Nanobody design against a HEAT repeat protein

The target is a HEAT repeat domain-containing protein from Odoribacteraceae, possibly one domain of it: MTTMENKEDILKKLGSEEIQLRQEALAAVKNEGDITIVPALLDILTTAKDHKTTEELVNLLADIKDNAFPQIVIDRIRTTTETIPKSRLLRLCWESALDFSPYIVLFAELTLQEDFIVALEASTAIENIHRIDEEKRTAAIRILKQGSPSEEKQFLIDNALHFLTNYTEED

The starting nanobody, numbered sequentially rather than by an antibody scheme, is: EVQLQASGGGLVQAGGSLRLSCAASRSVSNILMEGWYRQAPGKQRELVASIAQSGNTYYPDSVKGRFAISRDNAENTVYLQMNSLKPEDTAVYYCNTYVAGEGLFWGQGTQVTVSS

Predicted structure:
């Protein structure tokens, strides 16, 4: 049994226009649990044109338990410039049960600097973090306070600041 | 895809109360935020209440303590309870929902008129 050949077949089926083949591939990925396929899954997530494929991939990726997953997602966010692909990647940061707290400063920067939908996803990621290192909490607050957000984003900034300033370590 | 129906507006005397409803056409998962906005003649649309995915609510100072936003997932409906209404609250009220993976959806407006 060769993992590379199985992986290539899975990726080919995930790219298929035929829903049955995509469903077979998604089931195979769930059973294999191989973290090395994640970068290719993110490629498909960021380029997919249909809602059904994107929802299936988000659900699959959000269930990953390997602690290497957060960094892989974050690395992709840093190199993604388009609004919709970036918002899909950020959705993983709050849908996943894994720890994204190390990246809260990045989320604060994105909330302040990006278009509304990306900012909304990033602020949601902040508000879903359970444990926050004090230095990172302070840095995120400083970043959010320094900006001059558009009127449409002001409440996102206010909500994130409210969450961060009322945060306690037991949370 | 998601259609929002705002209702509950009307004419009310200052000091009175109204409850606005925003019903979604289907059950919606993965809501990032829901909000109520208002627009008075000649003014820009402004946010008056929001409820985030986390459950956090936000109100600008002009309505804080008088307005309350809530959600009933069983009815796919978001409410705005407006108390101690003032003539300055007169506006068309709009609801919206931001849905992950689907985008932003707006309801049609419902008129609220507060007489002195």
């Amino acid at each position: 049994m060769t993992t590379m050949e199985n992986k290539e077949d899975i990726l080919k089926k995930l790219g298929s226009e035929e829903i049955q083949l995509r469903q077979e591939a998604l089931a195979a990925v769930k059973n294999e649990g191989d973290i090395t396929i994640v970068p290719a899954l993110l490629d498909i997530l960021t380029t997919a044109k249909d809602h059904k494929t994107t929802e299936e991939l988000v659900n699959l990726l959000a269930d990953i338990k390997d602690n290497a997953f957060p960094q892989i997602v974050i690395d992709r966010i840093r190199t993604t410039t388009e609004t919709i692909p970036k918002s899909r990647l950020l959705r993983l940061c709050w849908e996943s049960a894994l720890d994204f707290s190390p990246y809260i400063v990045l989320f604060a920067e994105l909330t302040l600097q990006e278009d509304f939908i990306v900012a909304l996803e990033a602020s949601t990621a902040i508000e879903n973090i359970h444990r926050i290192d004090e230095e990172k909490r302070t840095a995120a607050i400083r970043i959010l306070k320094q900006g001059s957000p558009s009127e449409e984003k002001q409440f996102l900034i206010d909500n994130a600041l409210h969450f961060l300033t009322n945060y306690t370590e037991e949370d | 895809e998601v259609q929002l129906q705002a209702s509950g507006g009307g004419l009310v005397q200052a000091g009175g109360s109204l409850r606005l409803s925003c019903a979604a056409s289907r059950s919606v998962s993965n809501i990032l935020m829901e909000g109520w906005y208002r627009q008075a003649p000649g003014k820009q649309r402004e946010l008056v209440a929001s409820i985030a995915q986390s459950g956090n609510t936000y109100y600008p100072d002009s309505v804080k303590g008088r307005f309350a936003i809530s959600r009933d997932n069983a009815e796919n409906t978001v409410y705005l309870q407006m108390n101690s209404l003032k003539p300055e609250d007169t506006a068309v009220y709009y609801c919206n929902t931001y849905v992950a993976g689907e985008g932003l959806f707006w309801g049609q407006g419902t008129q609220v008129t507060v007489s002195s």

All structures and outcomes here come from computational prediction, not from an assay.

Round 1 changes the binder's Ser54 to Arg in CDR2 and Gly101 to Trp in CDR3. Ser54 hydrogen-bonds to target Glu127, and the Gly101 backbone to target His51. With both edits in place, the target is predicted to be engaged far worse than by the starting design. No reliable binding pose emerges. Either bulky side chain may crowd its site, and the edits are dropped.

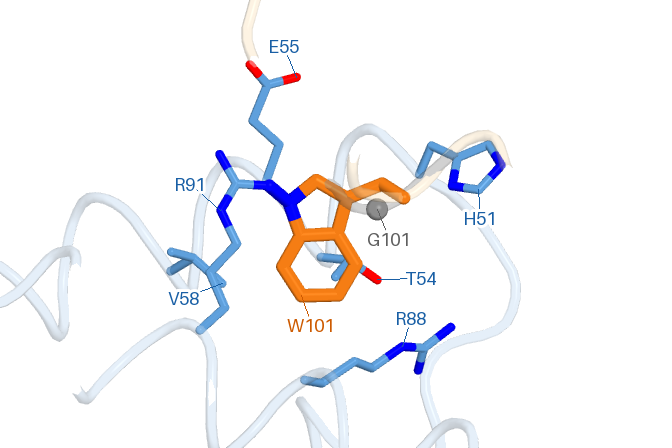
Gly101 to Trp beside target His51, Arg88 and Arg91, with the old side chain gray, the new one orange and target residues blue. Here and below, any dashes link polar atoms that lie close in one sampled model; the text counts only contacts that most of the models share.

Round 2 changes Asn30 to His in CDR1, where the asparagine only grazes target Glu55, Arg91 and Glu95. The variant gives a predicted affinity gain. His30 hydrogen-bonds to Glu95, probably because its ring reaches the carboxylate better than the short amide does. The edit is kept.

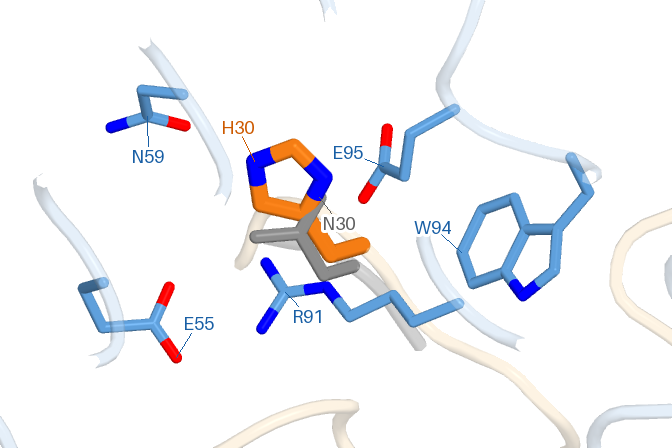
Asn30 to His beside target Glu55, Arg91 and Glu95.

Round 3 changes His30 to Asn and Leu32 to Thr in CDR1. His30 bonds to target Glu95, while Leu32 rests against target Trp94, Leu120, Glu121 and Thr124. The pair is strongly affinity-reducing in the prediction, leaving no dependable pose, and is discarded. The starting design docks with Asn30, so Thr32 is the likely cause, being too short and polar to replace leucine on this largely hydrophobic patch.

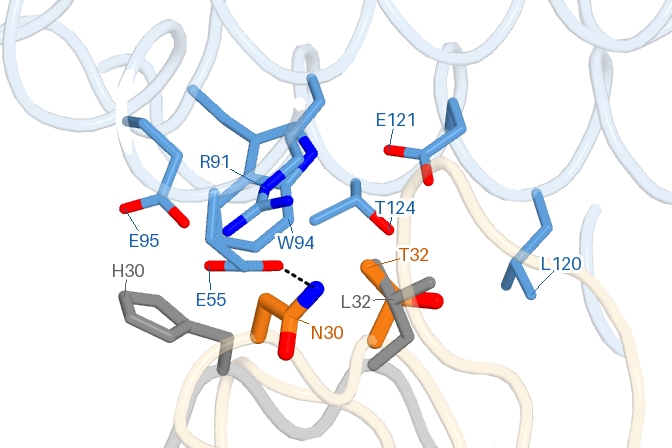
Leu32 to Thr and His30 to Asn, with target Trp94, Glu95 and Leu120.

Round 4 changes Tyr58 to Asp in CDR2, where the ring lies against target Phe155 and Asp158. In terms of predicted binding, this is a large step backward from the best design so far. The binder finds no convincing pose, plausibly because a negative charge now sits near Asp158 and a hydrophobic ring. Tyr58 stays.

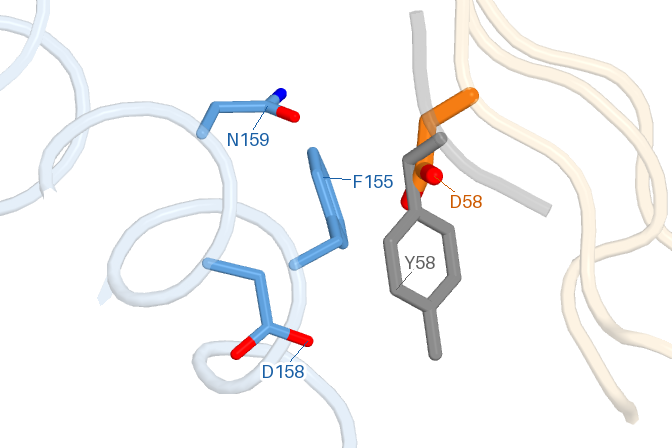
Tyr58 to Asp beside target Phe155, Asp158 and Asn159.

Round 5 changes Tyr58 to Asn and, in CDR3, Glu102 to His. Tyr58 touches target Phe155 and Asp158, while Glu102 has no lasting contact. With these edits, the target is predicted to be engaged better than by the best design so far, and both are kept. The pose shifts: Asn58 still meets Phe155, and His102 packs against target His51 and Thr54 and hydrogen-bonds to His51 and Glu55. The binder's His30 and framework Tyr37 gain bonds to target Arg91 and Glu152, respectively, while its Met33 and Gln53 lose packing. Removing an acid near Glu55 may help, but this round cannot separate the edits.

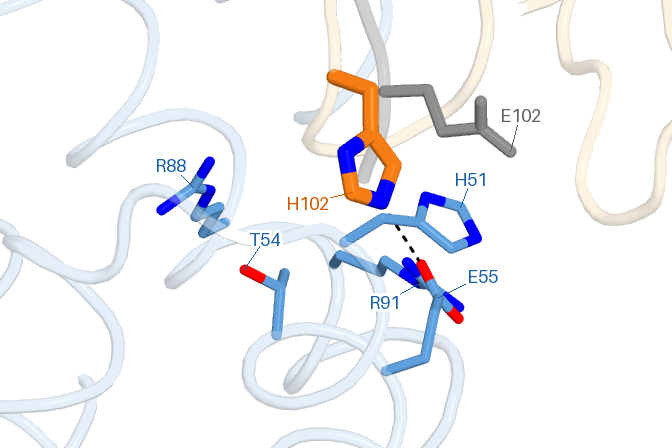
Glu102 to His beside target His51, Thr54 and Glu55, with the old binder laid onto the new pose.

Round 6 changes Ala100 to Ser in CDR3. The alanine packs against target Arg91 and Trp94, and its backbone bonds to Arg91. The result is a predicted gain in affinity, and Ser100 is carried forward. It gives up the packing but keeps the backbone bond and adds a hydrogen bond to target Glu121, while binder Asn58 gains one to target Asn159. A hydroxyl seems to supply a partner for Glu121 with little added bulk.

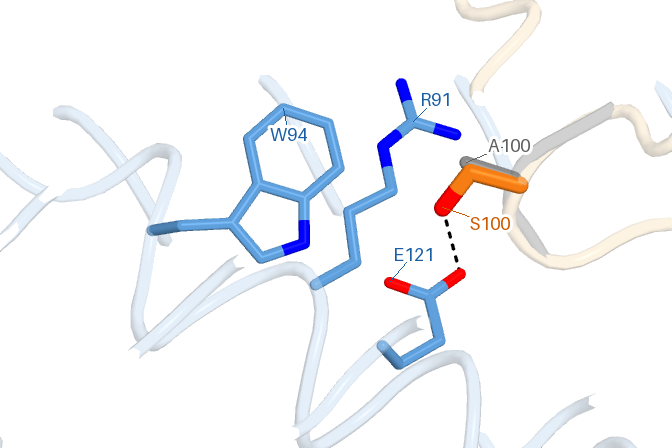
Ala100 to Ser beside target Arg91, Trp94 and Glu121.

Round 7 changes Leu104 to Glu in CDR3, where the leucine leans on target Ile117. The edit is about affinity-neutral in the modelled complex and is not adopted. Glu104 still touches Ile117, perhaps through its methylene groups. Binder Tyr98 trades its contacts with target Glu121 for packing on Phe116, at no evident net cost.

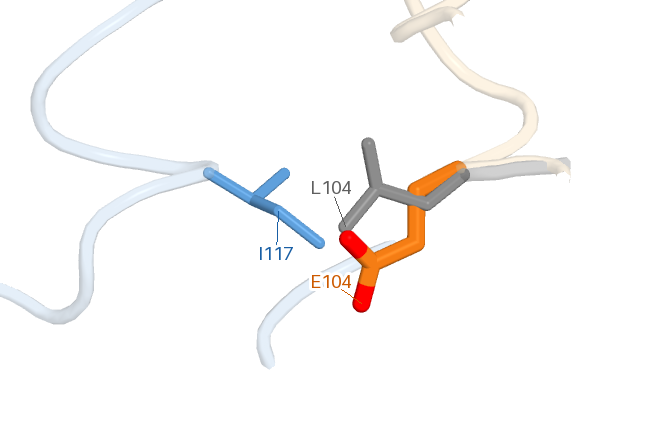
Leu104 to Glu beside target Ile117.

Round 8 changes Tyr98 to Trp in CDR3. The tyrosine packs against target Ile117, Leu120 and Glu121 and hydrogen-bonds to Glu121. For predicted binding, this is a major setback from the best design so far, so Tyr98 stays. Trp98 touches Phe116, Ile117 and Leu120 but loses Glu121, and binder Leu104 comes off Ile117. Since round 7 tolerates losing that hydrogen bond, the larger ring may also fit poorly.

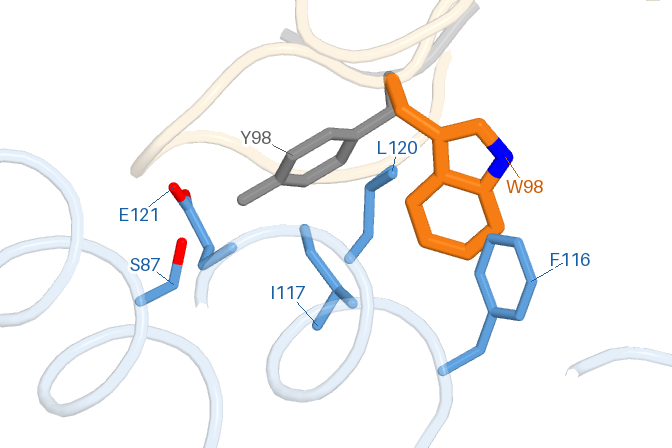
Tyr98 to Trp beside target Phe116, Ile117, Leu120 and Glu121.

Round 9 changes Leu32 to Phe and Tyr98 to His. Both original residues touch target Leu120 and Glu121, with Leu32 also reaching Trp94 and Thr124, and Tyr98 reaching Ile117. With this pair, the target is predicted to be engaged much less well than by the best design so far. The binder docks differently, and neither new residue holds a contact. Reshaping both probably spoils their shared packing, and neither edit is kept.

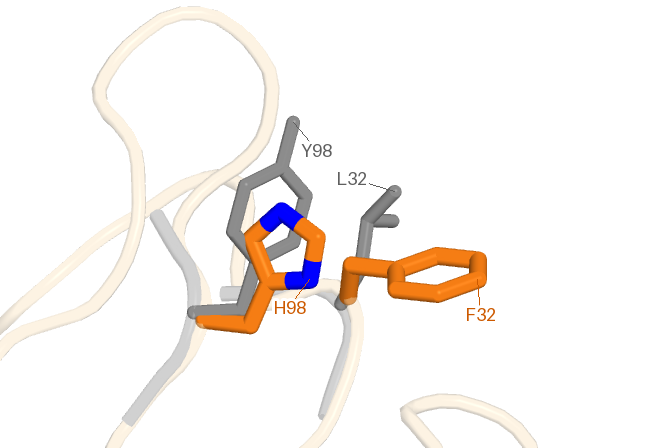
Leu32 to Phe and Tyr98 to His, with the old binder laid onto the new pose and no target residue close enough to draw.

Round 10 changes Asn56 to Ile in CDR2 and Tyr98 to Asp. Asn56 only brushes target Asn159, whereas Tyr98 lies on target Ile117, Leu120 and Glu121. The variant shows a large predicted affinity loss and is dropped. It takes another pose, with neither new residue steadily on the target. An acid would plausibly suit neither the hydrophobic patch nor Glu121, though Ile56 may contribute.

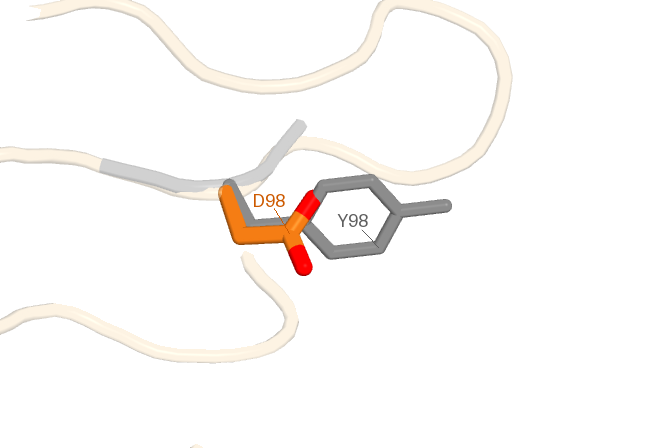
Tyr98 to Asp, with the old binder laid onto the new pose and no target residue close enough to draw.

Round 11 changes Tyr98 to His and Leu104 to Phe, replacing two residues that both touch target Ile117. The combination is predicted to be sharply affinity-reducing and is set aside. Again the pose differs, and both positions lose steady contact. The smaller, more polar His98 is a suspect because round 9 shares it, but it is never tested alone.

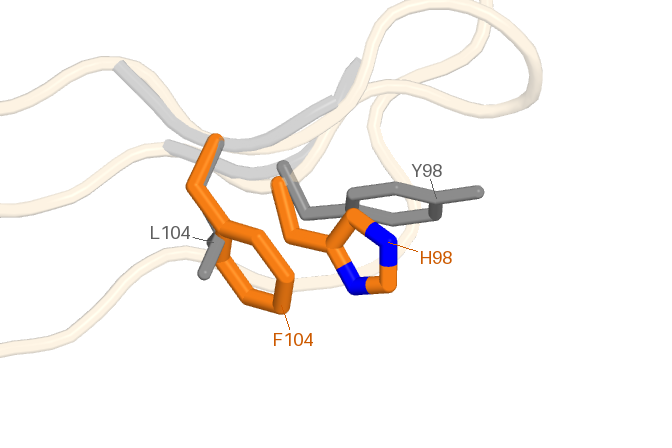
Tyr98 to His and Leu104 to Phe, with the old binder laid onto the new pose and no target residue close enough to draw.

Round 12 changes Asn56 to Pro and Ser100 to Arg. Asn56 skims target Asn159, and Ser100 bonds to target Arg91 and Glu121. In terms of predicted binding, the pair falls far behind the best design so far and is discarded. No trustworthy pose results. Arginine could be crowded and repelled by Arg91, or proline could distort CDR2.

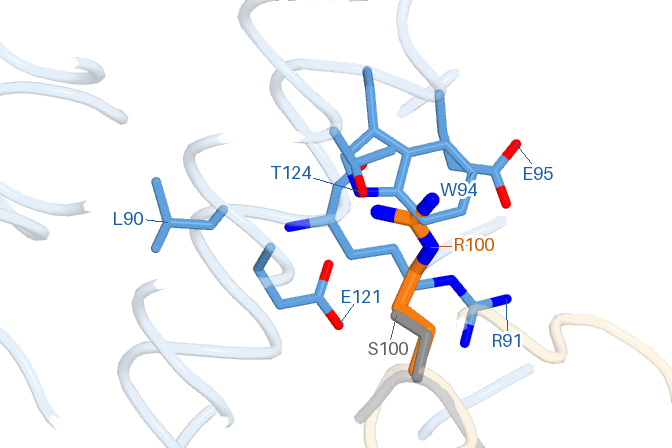
Ser100 to Arg beside target Arg91, Trp94 and Glu121, with the variant laid onto the earlier design's pose.

Round 13 changes His102 to Glu. The histidine packs against target His51 and Thr54 and bonds to Glu55. With Glu102 restored, the target is predicted to be engaged worse than by the best design so far. The glutamate still touches His51 but brings a like charge close to Glu55, and binder Leu104 leaves target Ile117. Repulsion in place of a hydrogen bond likely explains the loss. His102 stays, now shown to help in its own right.

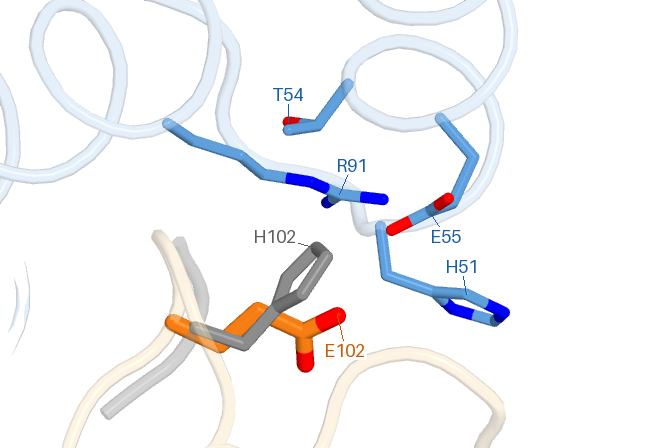
His102 to Glu beside target His51, Thr54 and Glu55.

Round 14 changes Met33 to Leu in CDR1, where the methionine touches target Leu120. Predicted affinity is roughly at parity, and Met33 is retained. Leu33 reaches both Phe116 and Leu120, and binder Ser100 gains packing on target Trp94. The added contacts bring no clear benefit, suggesting that either hydrophobic residue serves.

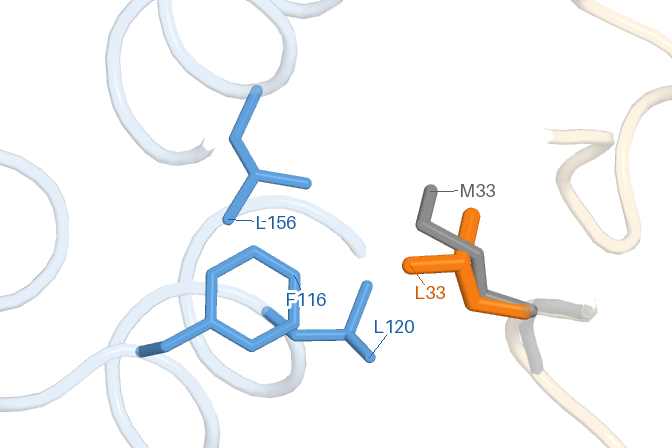
Met33 to Leu beside target Phe116, Leu120 and Leu156.

Round 15 changes Met33 to Leu and Tyr98 to Ile. Both original residues touch target Leu120, and Tyr98 also meets Ile117 and Glu121. The pair is affinity-reducing in the prediction and is not kept. Both new residues pack on Phe116 and Leu120, but Ile98 loses Ile117 and Glu121. Despite new hydrogen bonds elsewhere, framework Tyr37 and Leu47 lose target Glu152 and Phe155, respectively. Leu33 alone is about neutral, so the likely cause is Ile98, which lacks tyrosine's reach and hydroxyl.

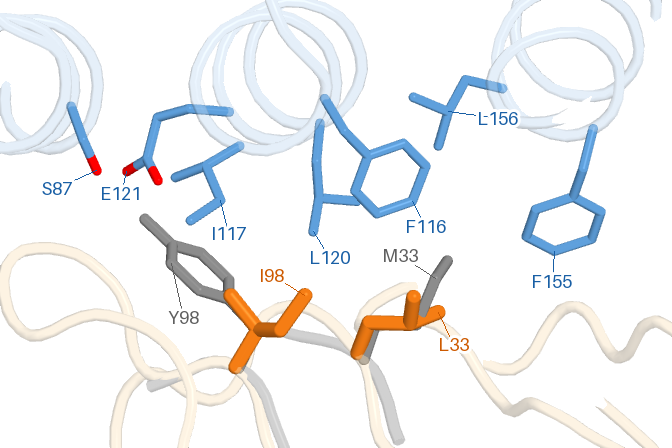
Tyr98 to Ile and Met33 to Leu, with target Phe116, Ile117, Leu120 and Glu121.

The best design overall comes from round 6 and carries Asn30 to His, Tyr58 to Asn, Ala100 to Ser and Glu102 to His. It is predicted to bind far better than the start, with a confidently modelled interface: EVQLQASGGGLVQAGGSLRLSCAASRSVSHILMEGWYRQAPGKQRELVASIAQSGNTNYPDSVKGRFAISRDNAENTVYLQMNSLKPEDTAVYYCNTYVSGHGLFWGQGTQVTVSS

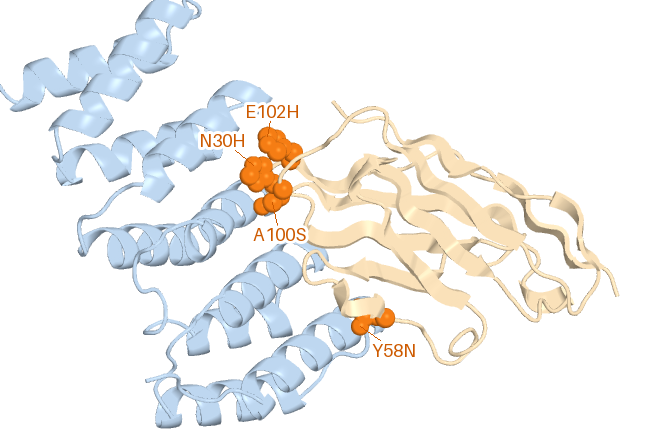
The final complex, with the target pale blue, the binder pale orange and side chains that differ from the start as orange spheres.

Against this helical surface, the predictions favor hydrophobic packing around target Trp94, Ile117 and Leu120, supplied by binder Leu32 and Tyr98, with Met or Leu at position 33. They also favor hydrogen-bond donors facing the target's glutamates: His30 for Glu95, His102 for Glu55, and a small Ser100 for Glu121. Binder Tyr37, Leu47 and the neutral Asn58 cover target Glu152, Phe155 and Asn159, while position 104 tolerates Leu or Glu.

The predictions disfavor acids at binder positions 58 and 102, shrinking Leu32 to Thr, and replacing Tyr98. Bulky residues at 54, 100 and 101 also look risky, though they are tested only alongside other edits.